Scientist: The target is ribosomal RNA small subunit methyltransferase G from Thermosipho: MKENVIREYIKRIVNAPFNLTAIKDENLAYYLLALDSLIPLEKIKLEGNFLDVGTGGGVPGVFIGIAFKHMKGLLVDASRKKVDYIRNTCRMLGINNLEFLHGRIEEQKNLKGTFDNVFSRAVAELRIILELTVPFAKVGGRVFLYKGREYLKELENAKNAIEVLKVELTEIVEYNILSKKRVLLIFEKKESVDKFPRRYNKILKSPL

The starting design is a 66-residue minibinder: NKEEIKLELLLIIYTMEEIIESLKQIIEMIKDGASKEAIKNQAKKVMSEMEELEEEMKEFKKELKQ

Backbone model:
């Protein structure tokens, strides 16, 4: 049942009438998008709400929403075209536990500190995505960041961001998708720091 | 089986396309006047992707022997 909905969603994003995903094969996309989103979560107990920052084609947020129907999620992306497409696709497929927001996350001050779980599979460097995610987690909430084989270098480069944002790396989940080595980094927010996130240009030009 | 062989081939093709795009990005960085350090960091990403491709090729070869 869940696999059927996931595969139908994959079909629609692979065959979108614009360049929503670089992956052109539906079966490969099932592995690299859907299974990549869900496999590292298999042994993790998830409760409460969630935010997906930079959701793009709905990755990981739509797959989390399908697999964890008890959770309510907000999926945010700066591209109106992408947000509109995945919103309509979810509506057509009866995926009802998700809300969608076209916007830049750093501009959403009213969302700060409101999420139990914050996810991102965005391409940005770890220190940048930490600043764009941690402020939106509750104190005691968790931040889940999908990374590749170079995650140790990213962690080294993010040491200052981790300290300044007052988060703790609590778990490193290593897994494979086909022959690709993948990692999910899980942080716990220890306290709030009101001055973050900064304006987007500042984040990009002077990363923490 | 044959479906697993196909998936590994598709993954290899996908990784090759990522490498091509990463190389194209280095060219754009040069045109935009990026620092030598920034170019070096992007080149390290390309090298990491090439190592990933090598591992994927080994898995493909392994699947052919089954």
């Amino acid at each position: 049942m869940k696999e059927n909905v996931i595969r139908e969603y994959i079909k629609r994003i692979v065959n979108a009438p614009f360049n929503l995903t670089a992956i052109k094969d539906e079966n490969l996309a099932y592995y690299l998008l859907a299974l990549d989103s869900l496999i590292p979560l298999e042994k993790i107990k998830l409760e409460g709400n969630f935010l997906d920052v930079g959701t793009g084609g709905g990755v990981p947020g739509v797959f989390i929403g399908i697999a964890f129907k008890h959770m309510k999620g907000l999926l945010v992306d700066a591209s109106r075209k992408k947000v509109d497409y995945i919103r309509n696709t979810c509506r057509m497929l009866g995926i009802n536990n998700l809300e969608f927001l076209h916007g830049r996350i750093e501009e959403q001050k009213n969302l700060k500190g409101t999420f139990d779980n914050v996810f991102s599979r965005a391409v940005a460097e770890l220190r940048i995505i930490l600043e764009l995610t941690v402020p939106f987690a509750k104190v005691g909430g968790r931040v889940f960041l999908y990374k590749g084989r170079e995650y140790l270098k990213e962690l080294e480069n993010a040491k200052n961001a981790i300290e300044v944002l007052k988060v703790e790396l609590t778990e490193i989940v290593e897994y494979n998708i086909l022959s690709k080595k993948r990692v999910l980094l899980i942080f716990e927010k220890k306290e709030s720091v009101d001055k973050f996130p900064r304006r987007y240009n500042k984040i990009l030009k002077s990363p923490l | 089986n044959k479906e697993e062989i196909k998936l590994e081939l598709l993954l290899i093709i996908y990784t090759m396309e990522e490498i091509i795009e990463s190389l194209k990005q280095i060219i754009e960085m040069i045109k935009d006047g990026a620092s030598k350090e920034a170019i070096k960091n992007q080149a390290k990403k390309v090298m990491s992707e090439m190592e990933e491709l090598e591992e994927e090729m080994k898995e493909f070869k392994k699947e052919l022997k089954q």

Where does it sit?

Colleague: Its two helices, joined by a loop, lie against the target. The first meets target residues from Ile23 to Leu32 and from Leu178 to Lys180; the second faces target Arg149, Glu150 and Lys180. Nothing here is measured in a lab: structures and outcomes alike are computed. Each mutant is compared with the best design so far, the parent sequence.

Scientist: Any binding penalty from Ser35Ala with Glu55Val?

Colleague: None predicted, and no bonus either, so the parent sequence stays. Loop position 35 has no steady contact either way. Val55 gives up a salt bridge to target Arg149 and only grazes target Ser179, suggesting that bridge is dispensable here.

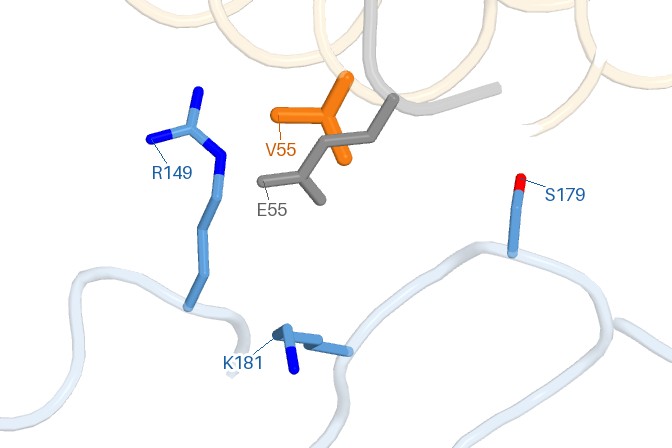
Glu55Val near target Arg149, Ser179 and Lys181, with the old side chain gray, the new orange and target residues blue. In every panel, a dashed line is a polar contact in that particular model; a bond that most other predictions lack is treated as absent in the text.

Scientist: How do Leu10His, Lys31Glu and Val46Ala affect recognition of the target?

Colleague: Predicted recognition suffers badly, and no reliable pose emerges. Only Leu10 had a steady contact, against target Asp25. Histidine may fit poorly there, or the smaller Ala46 may weaken the binder's fold.

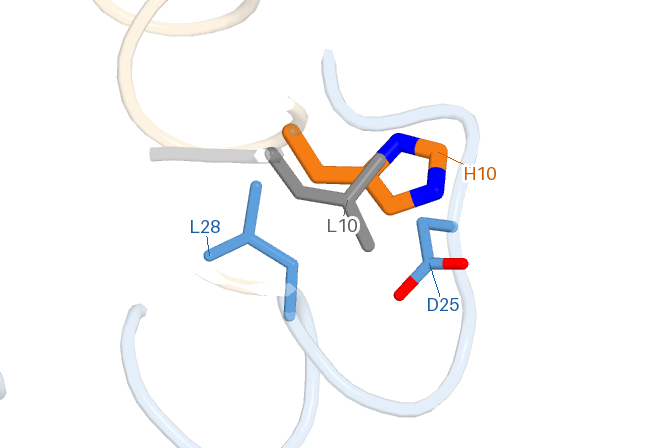
Leu10His beside target Asp25 and Leu28.

Scientist: I'm thinking about Tyr14Ile with Glu59Asn. Worth it?

Colleague: Probably not; binding is predicted to fall. Tyr14 covered hydrophobic target residues Ile23, Leu28 and Leu32, and Glu59 rested on target Ser179. Isoleucine may lack the ring's reach, but the mutant's placement is too uncertain to tell.

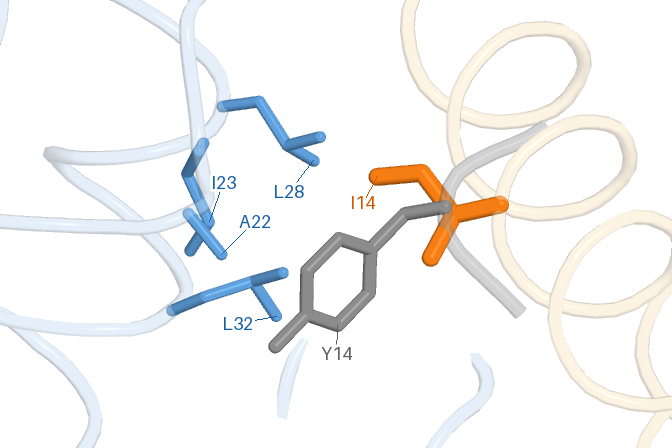
Tyr14Ile among target Ala22, Ile23, Leu28 and Leu32.

Scientist: Would a mutant with Leu10Met, Glu51Lys and Glu52Pro lose grip?

Colleague: Yes, its predicted grip loosens sharply, leaving no trustworthy pose. Glu52 had a salt bridge to target Lys180; proline removes that charge and tends to break helices. Lysine replaces an acid near target Arg149, and methionine alters the side chain against target Asp25, so several causes are possible.

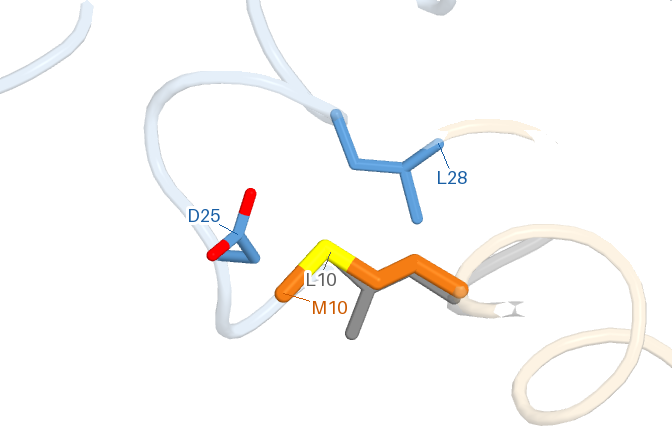
Leu10Met beside target Asp25 and Leu28.

Scientist: Is there a penalty for Glu18Trp with Glu52Arg?

Colleague: Yes, a penalty is predicted. Arg52 trades the bridge to target Lys180 for a positive charge beside both that lysine and target Arg149, which probably repels. Glu18 brushed the same lysine, while Trp18 finds no lasting partner.

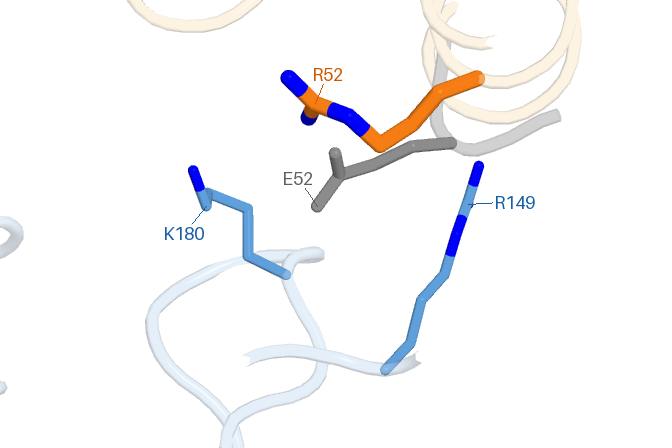
Glu52Arg near target Arg149 and Lys180.

Scientist: Help me understand what Ile20Arg, Glu37Ser and Ala38Thr do to recognition.

Colleague: Predicted recognition improves, and this becomes the parent sequence. None of these positions had steady contacts, and Arg20 still has none, but the hydroxyls of Ser37 and Thr38 now hydrogen-bond to target Arg127. The pose shifts too: binder Ala34 meets target Leu204, and binder Tyr14 and Thr15 reach target Lys180, while binder Glu8 and Glu59 leave target Ser179. Anchoring the start of the second helix plausibly helps, though no edit is isolated.

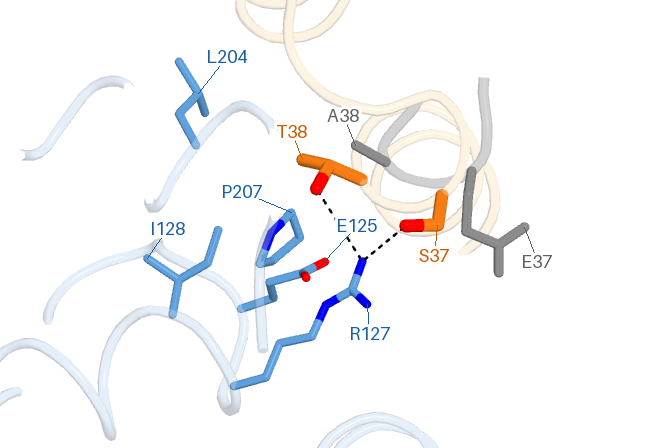
Ala38Thr and Glu37Ser near target Arg127, Ile128 and Leu204, with the old binder laid onto the new pose.

Scientist: Are Thr15Glu, Ala34Leu and Thr38Trp worth making?

Colleague: Probably not; weaker binding is expected. Glu15 turns a hydrogen bond with target Lys180 into a salt bridge, but Leu34 loses target Leu204 and Trp38 loses target Arg127. The bulkier side chains may stop this end from settling against the target.

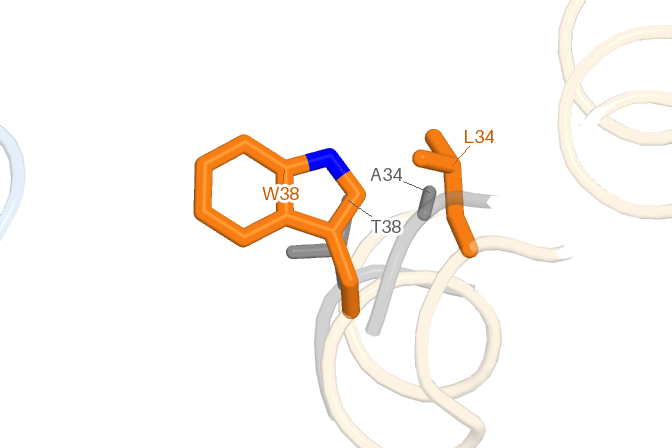
Thr38Trp and Ala34Leu, with the old binder laid onto the new pose and no target residue close enough to draw.

Scientist: Would Asn41Ile with Glu56Gln loosen the grip?

Colleague: Yes, in the prediction. Asn41 hydrogen-bonded to target Glu125 and Asn157; isoleucine touches both but cannot form those bonds. Neutral Gln56 forfeits a salt bridge to target Lys180. Either polar loss could matter.

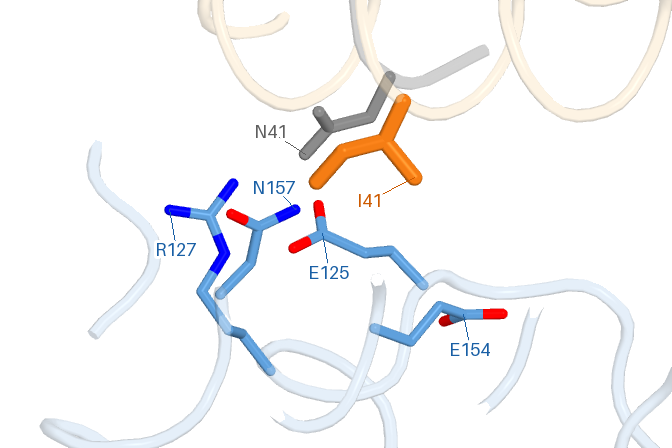
Asn41Ile among target Glu125, Arg127, Glu154 and Asn157.

Scientist: Any cost to Ser48Lys with Glu56Tyr?

Colleague: Yes, a predicted cost. Lys48 replaces serine's hydrogen bond to target Glu150 with a salt bridge. Tyr56, however, merely leans on target Ser179 and Lys180, and binder Tyr14 and Thr15 lose that lysine. The new bridge seems not to compensate.

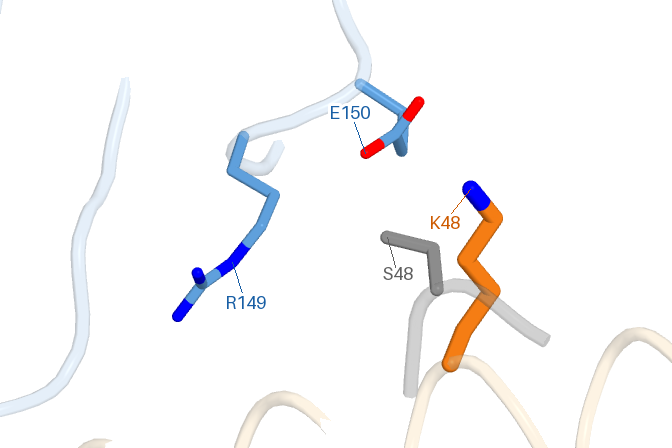
Ser48Lys beside target Arg149 and Glu150.

Scientist: I wonder how recognition responds to Tyr14Phe with Glu17Pro.

Colleague: It suffers greatly in the model. Phe14 keeps tyrosine's contacts with target Ile23 and Leu32 and adds target Ala22 and Leu28, but loses Lys180, as do binder Thr15 and Glu18. Glu17 hardly touched the target, yet proline there probably distorts the first helix, so the missing hydroxyl cannot be singled out.

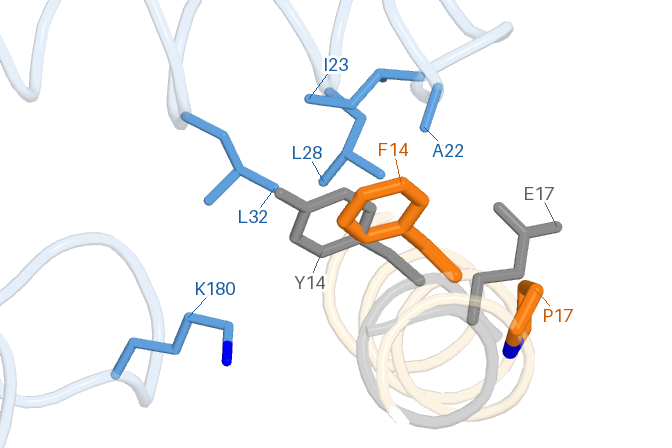
Tyr14Phe and Glu17Pro near target Ala22, Ile23, Leu32 and Lys180.

Scientist: What about Tyr14Leu, Ala34Phe and Ser48Gln? Worth it?

Colleague: Probably not; predicted binding falls steeply. Leu14 only skims the hydrophobic patch that tyrosine covered. Phe34 loses target Leu204, and Gln48 touches target Glu150 without serine's hydrogen bond. Together with the isoleucine mutant, this hints that position 14 needs a ring's reach.

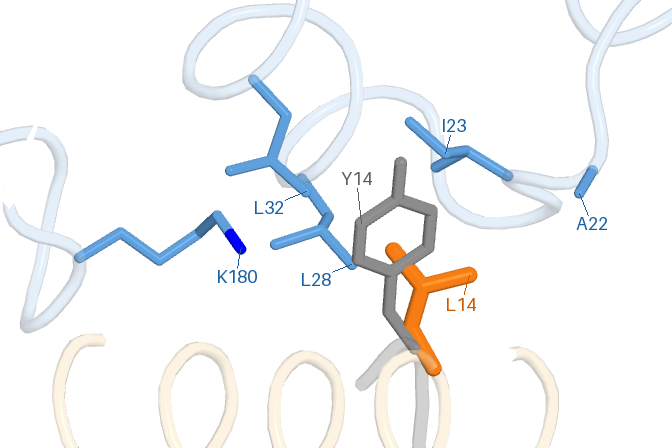
Tyr14Leu among target Ile23, Leu28, Leu32 and Lys180.

Scientist: If Asn41Tyr and Glu56Arg were made, would the grip slip?

Colleague: Yes, the modelled grip is far looser. Tyr41 swaps asparagine's hydrogen bonds for one to target Glu154. Arg56 turns attraction to target Lys180 into likely repulsion, and binder Leu11 and Thr15 also lose that lysine.

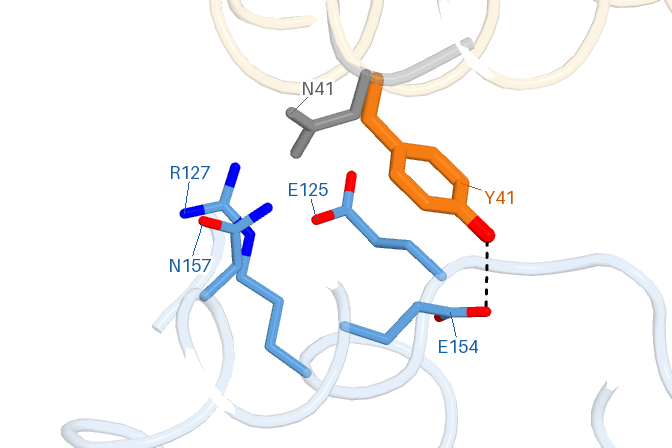
Asn41Tyr among target Glu125, Arg127, Glu154 and Asn157.

Scientist: Any penalty from Asp32Glu, Gly33Ala and Glu55Asp?

Colleague: Yes, one is predicted, though the contacts don't explain it. Glu32 sits more closely on target Leu204, Ala33 still grazes target Lys205, and Asp55 keeps the bridge to target Arg149. Perhaps the loop needs glycine's backbone freedom.

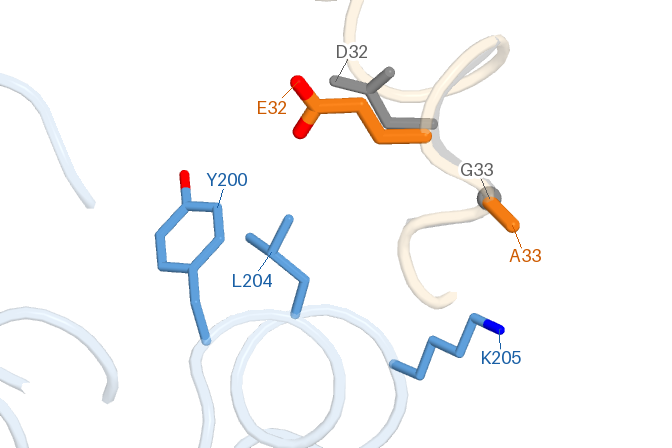
Asp32Glu and Gly33Ala near target Tyr200, Leu204 and Lys205.

Scientist: What happens to recognition with Leu11Glu and Asn41Ala?

Colleague: It is predicted to suffer severely. Leu11 nestled among target Leu32, Leu178 and Lys180. Glu11 hydrogen-bonds to target Ser179 but leaves Leu32, and a charge probably suits this greasy spot poorly. Ala41 also drops both of asparagine's hydrogen bonds.

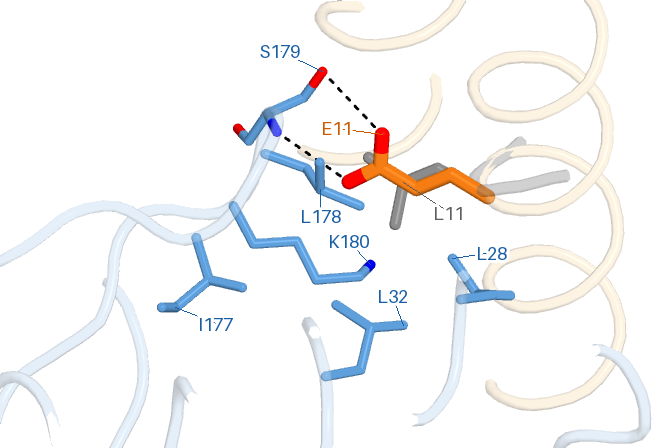
Leu11Glu near target Leu32, Leu178, Ser179 and Lys180.

Scientist: Would Glu3Trp, Leu11Gly and Ala34Ser be worthwhile?

Colleague: Probably not; binding is expected to drop. Trp3 gains packing against target Asn27, but Gly11 has no side chain to fill leucine's place, offering only a backbone hydrogen bond to target Lys180. Ser34 retains little of alanine's contact with target Leu204.

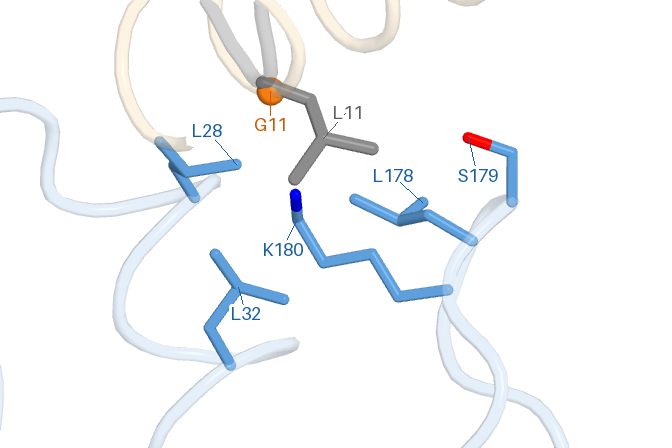
Leu11Gly near target Leu32, Leu178 and Lys180.

Scientist: Would the binder lose grip with Leu7Asn, Leu11Trp and Gln25Phe?

Colleague: Yes, a looser grip is predicted. Trp11 keeps leucine's three partners, and Phe25 builds a faint contact into packing on target Val123 and Ala124. But polar Asn7 abandons target Asn27, Leu28 and Tyr31, and binder Leu10 leaves target Asp25. The first helix may be less well seated.

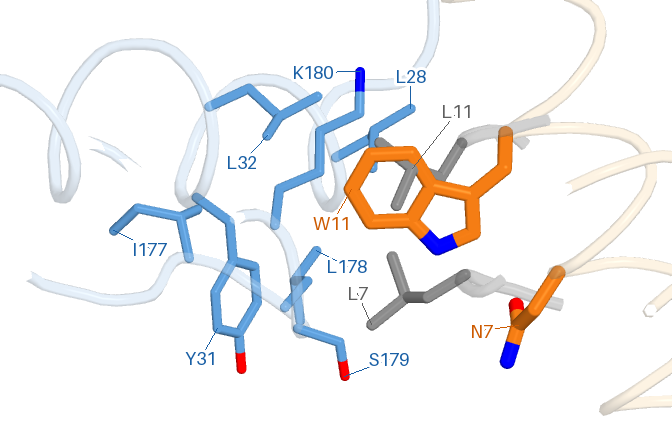
Leu11Trp and Leu7Asn near target Tyr31, Leu32, Leu178 and Lys180.

Scientist: Any binding penalty from Ser35Ala with Thr38Val?

Colleague: None; a bonus is predicted, making this the parent sequence. Ser35 rested on target Pro207; Ala35 keeps that contact, adds target Lys205 and forms a backbone-to-backbone hydrogen bond with target Leu204. Val38 exchanges the hydrogen bond to target Arg127 for packing on target Ile128 and Pro207. Replacing threonine's hydroxyl with a methyl plausibly suits this nonpolar surface, though the edits share the credit. The earlier Ser35Ala came in a pose where that position had no steady contact.

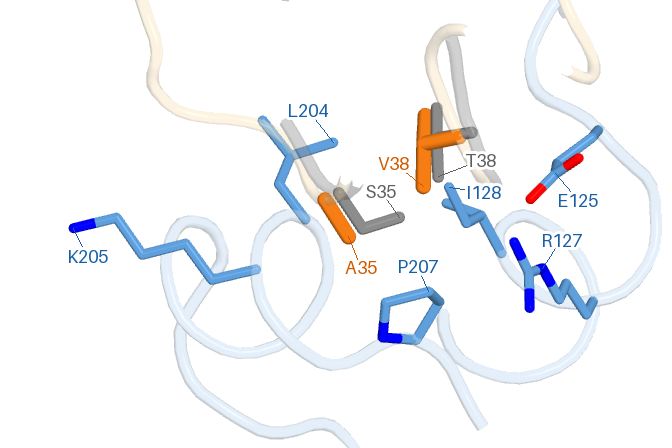
Thr38Val and Ser35Ala near target Ile128, Leu204, Lys205 and Pro207.

Scientist: And how is recognition affected by Leu11Glu, Val38Thr and Glu56Asp?

Colleague: Predicted recognition declines sharply. Glu11 again bonds to target Ser179 and loses target Leu32. Thr38 only brushes the surface valine packed against, and the shorter Asp56 hydrogen-bonds to target Ser179 instead of bridging to Lys180. All three could contribute.

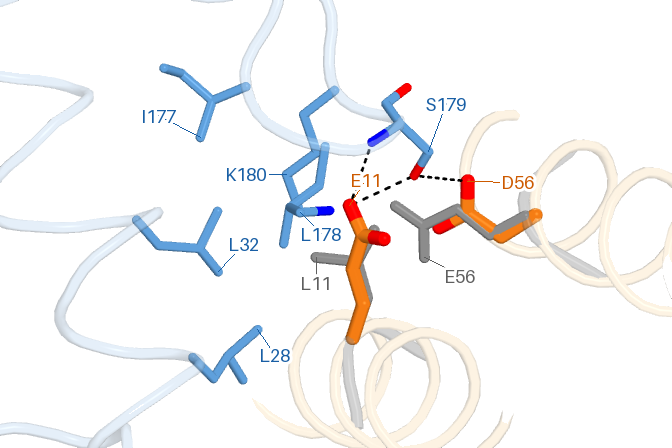
Leu11Glu and Glu56Asp near target Leu32, Leu178, Ser179 and Lys180.

Scientist: Which design comes out best?

Colleague: The one carrying Ile20Arg, Ser35Ala, Glu37Ser and Ala38Val relative to the start. Its predicted binding is far better, and its interface is modelled with confidence: NKEEIKLELLLIIYTMEEIRESLKQIIEMIKDGAAKSVIKNQAKKVMSEMEELEEEMKEFKKELKQ

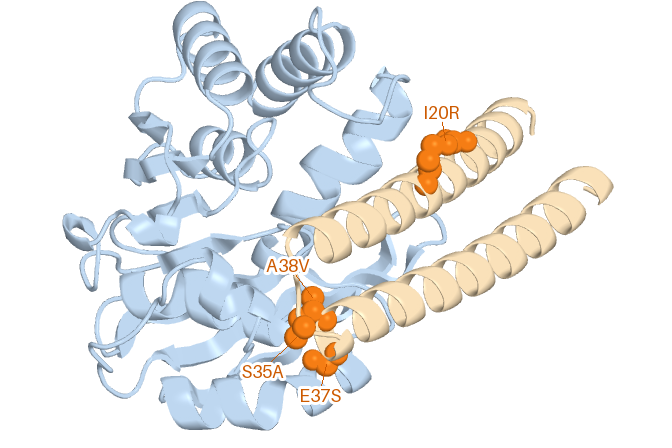
The final complex, with the target pale blue, the binder pale orange and side chains that differ from the start as orange spheres.

Scientist: So what does this target want from a binder?

Colleague: Since the edits came in groups, each preference is an inference. On the first helix, the predictions favor leucines at 7, 10 and 11 and tyrosine at 14, covering target Tyr31, Asp25, Leu32, Leu178 and Ile23. Around the loop they favor compact residues: Gly33, Ala34, Ala35 and Val38 near target Leu204, Pro207 and Ile128, with Ser37 bonding to target Arg127.

They also favor short polar side chains at Asn41 and Ser48, facing target Glu125 and Glu150. Target Lys180 is best met by Thr15 and glutamates at 18, 52 and 56, while glutamates at 51 and 55 pair with target Arg149, the latter apparently less important. The predictions argue against positive charge near Lys180, an acid or glycine at 11, bulk at 34 or 38, and proline within either helix.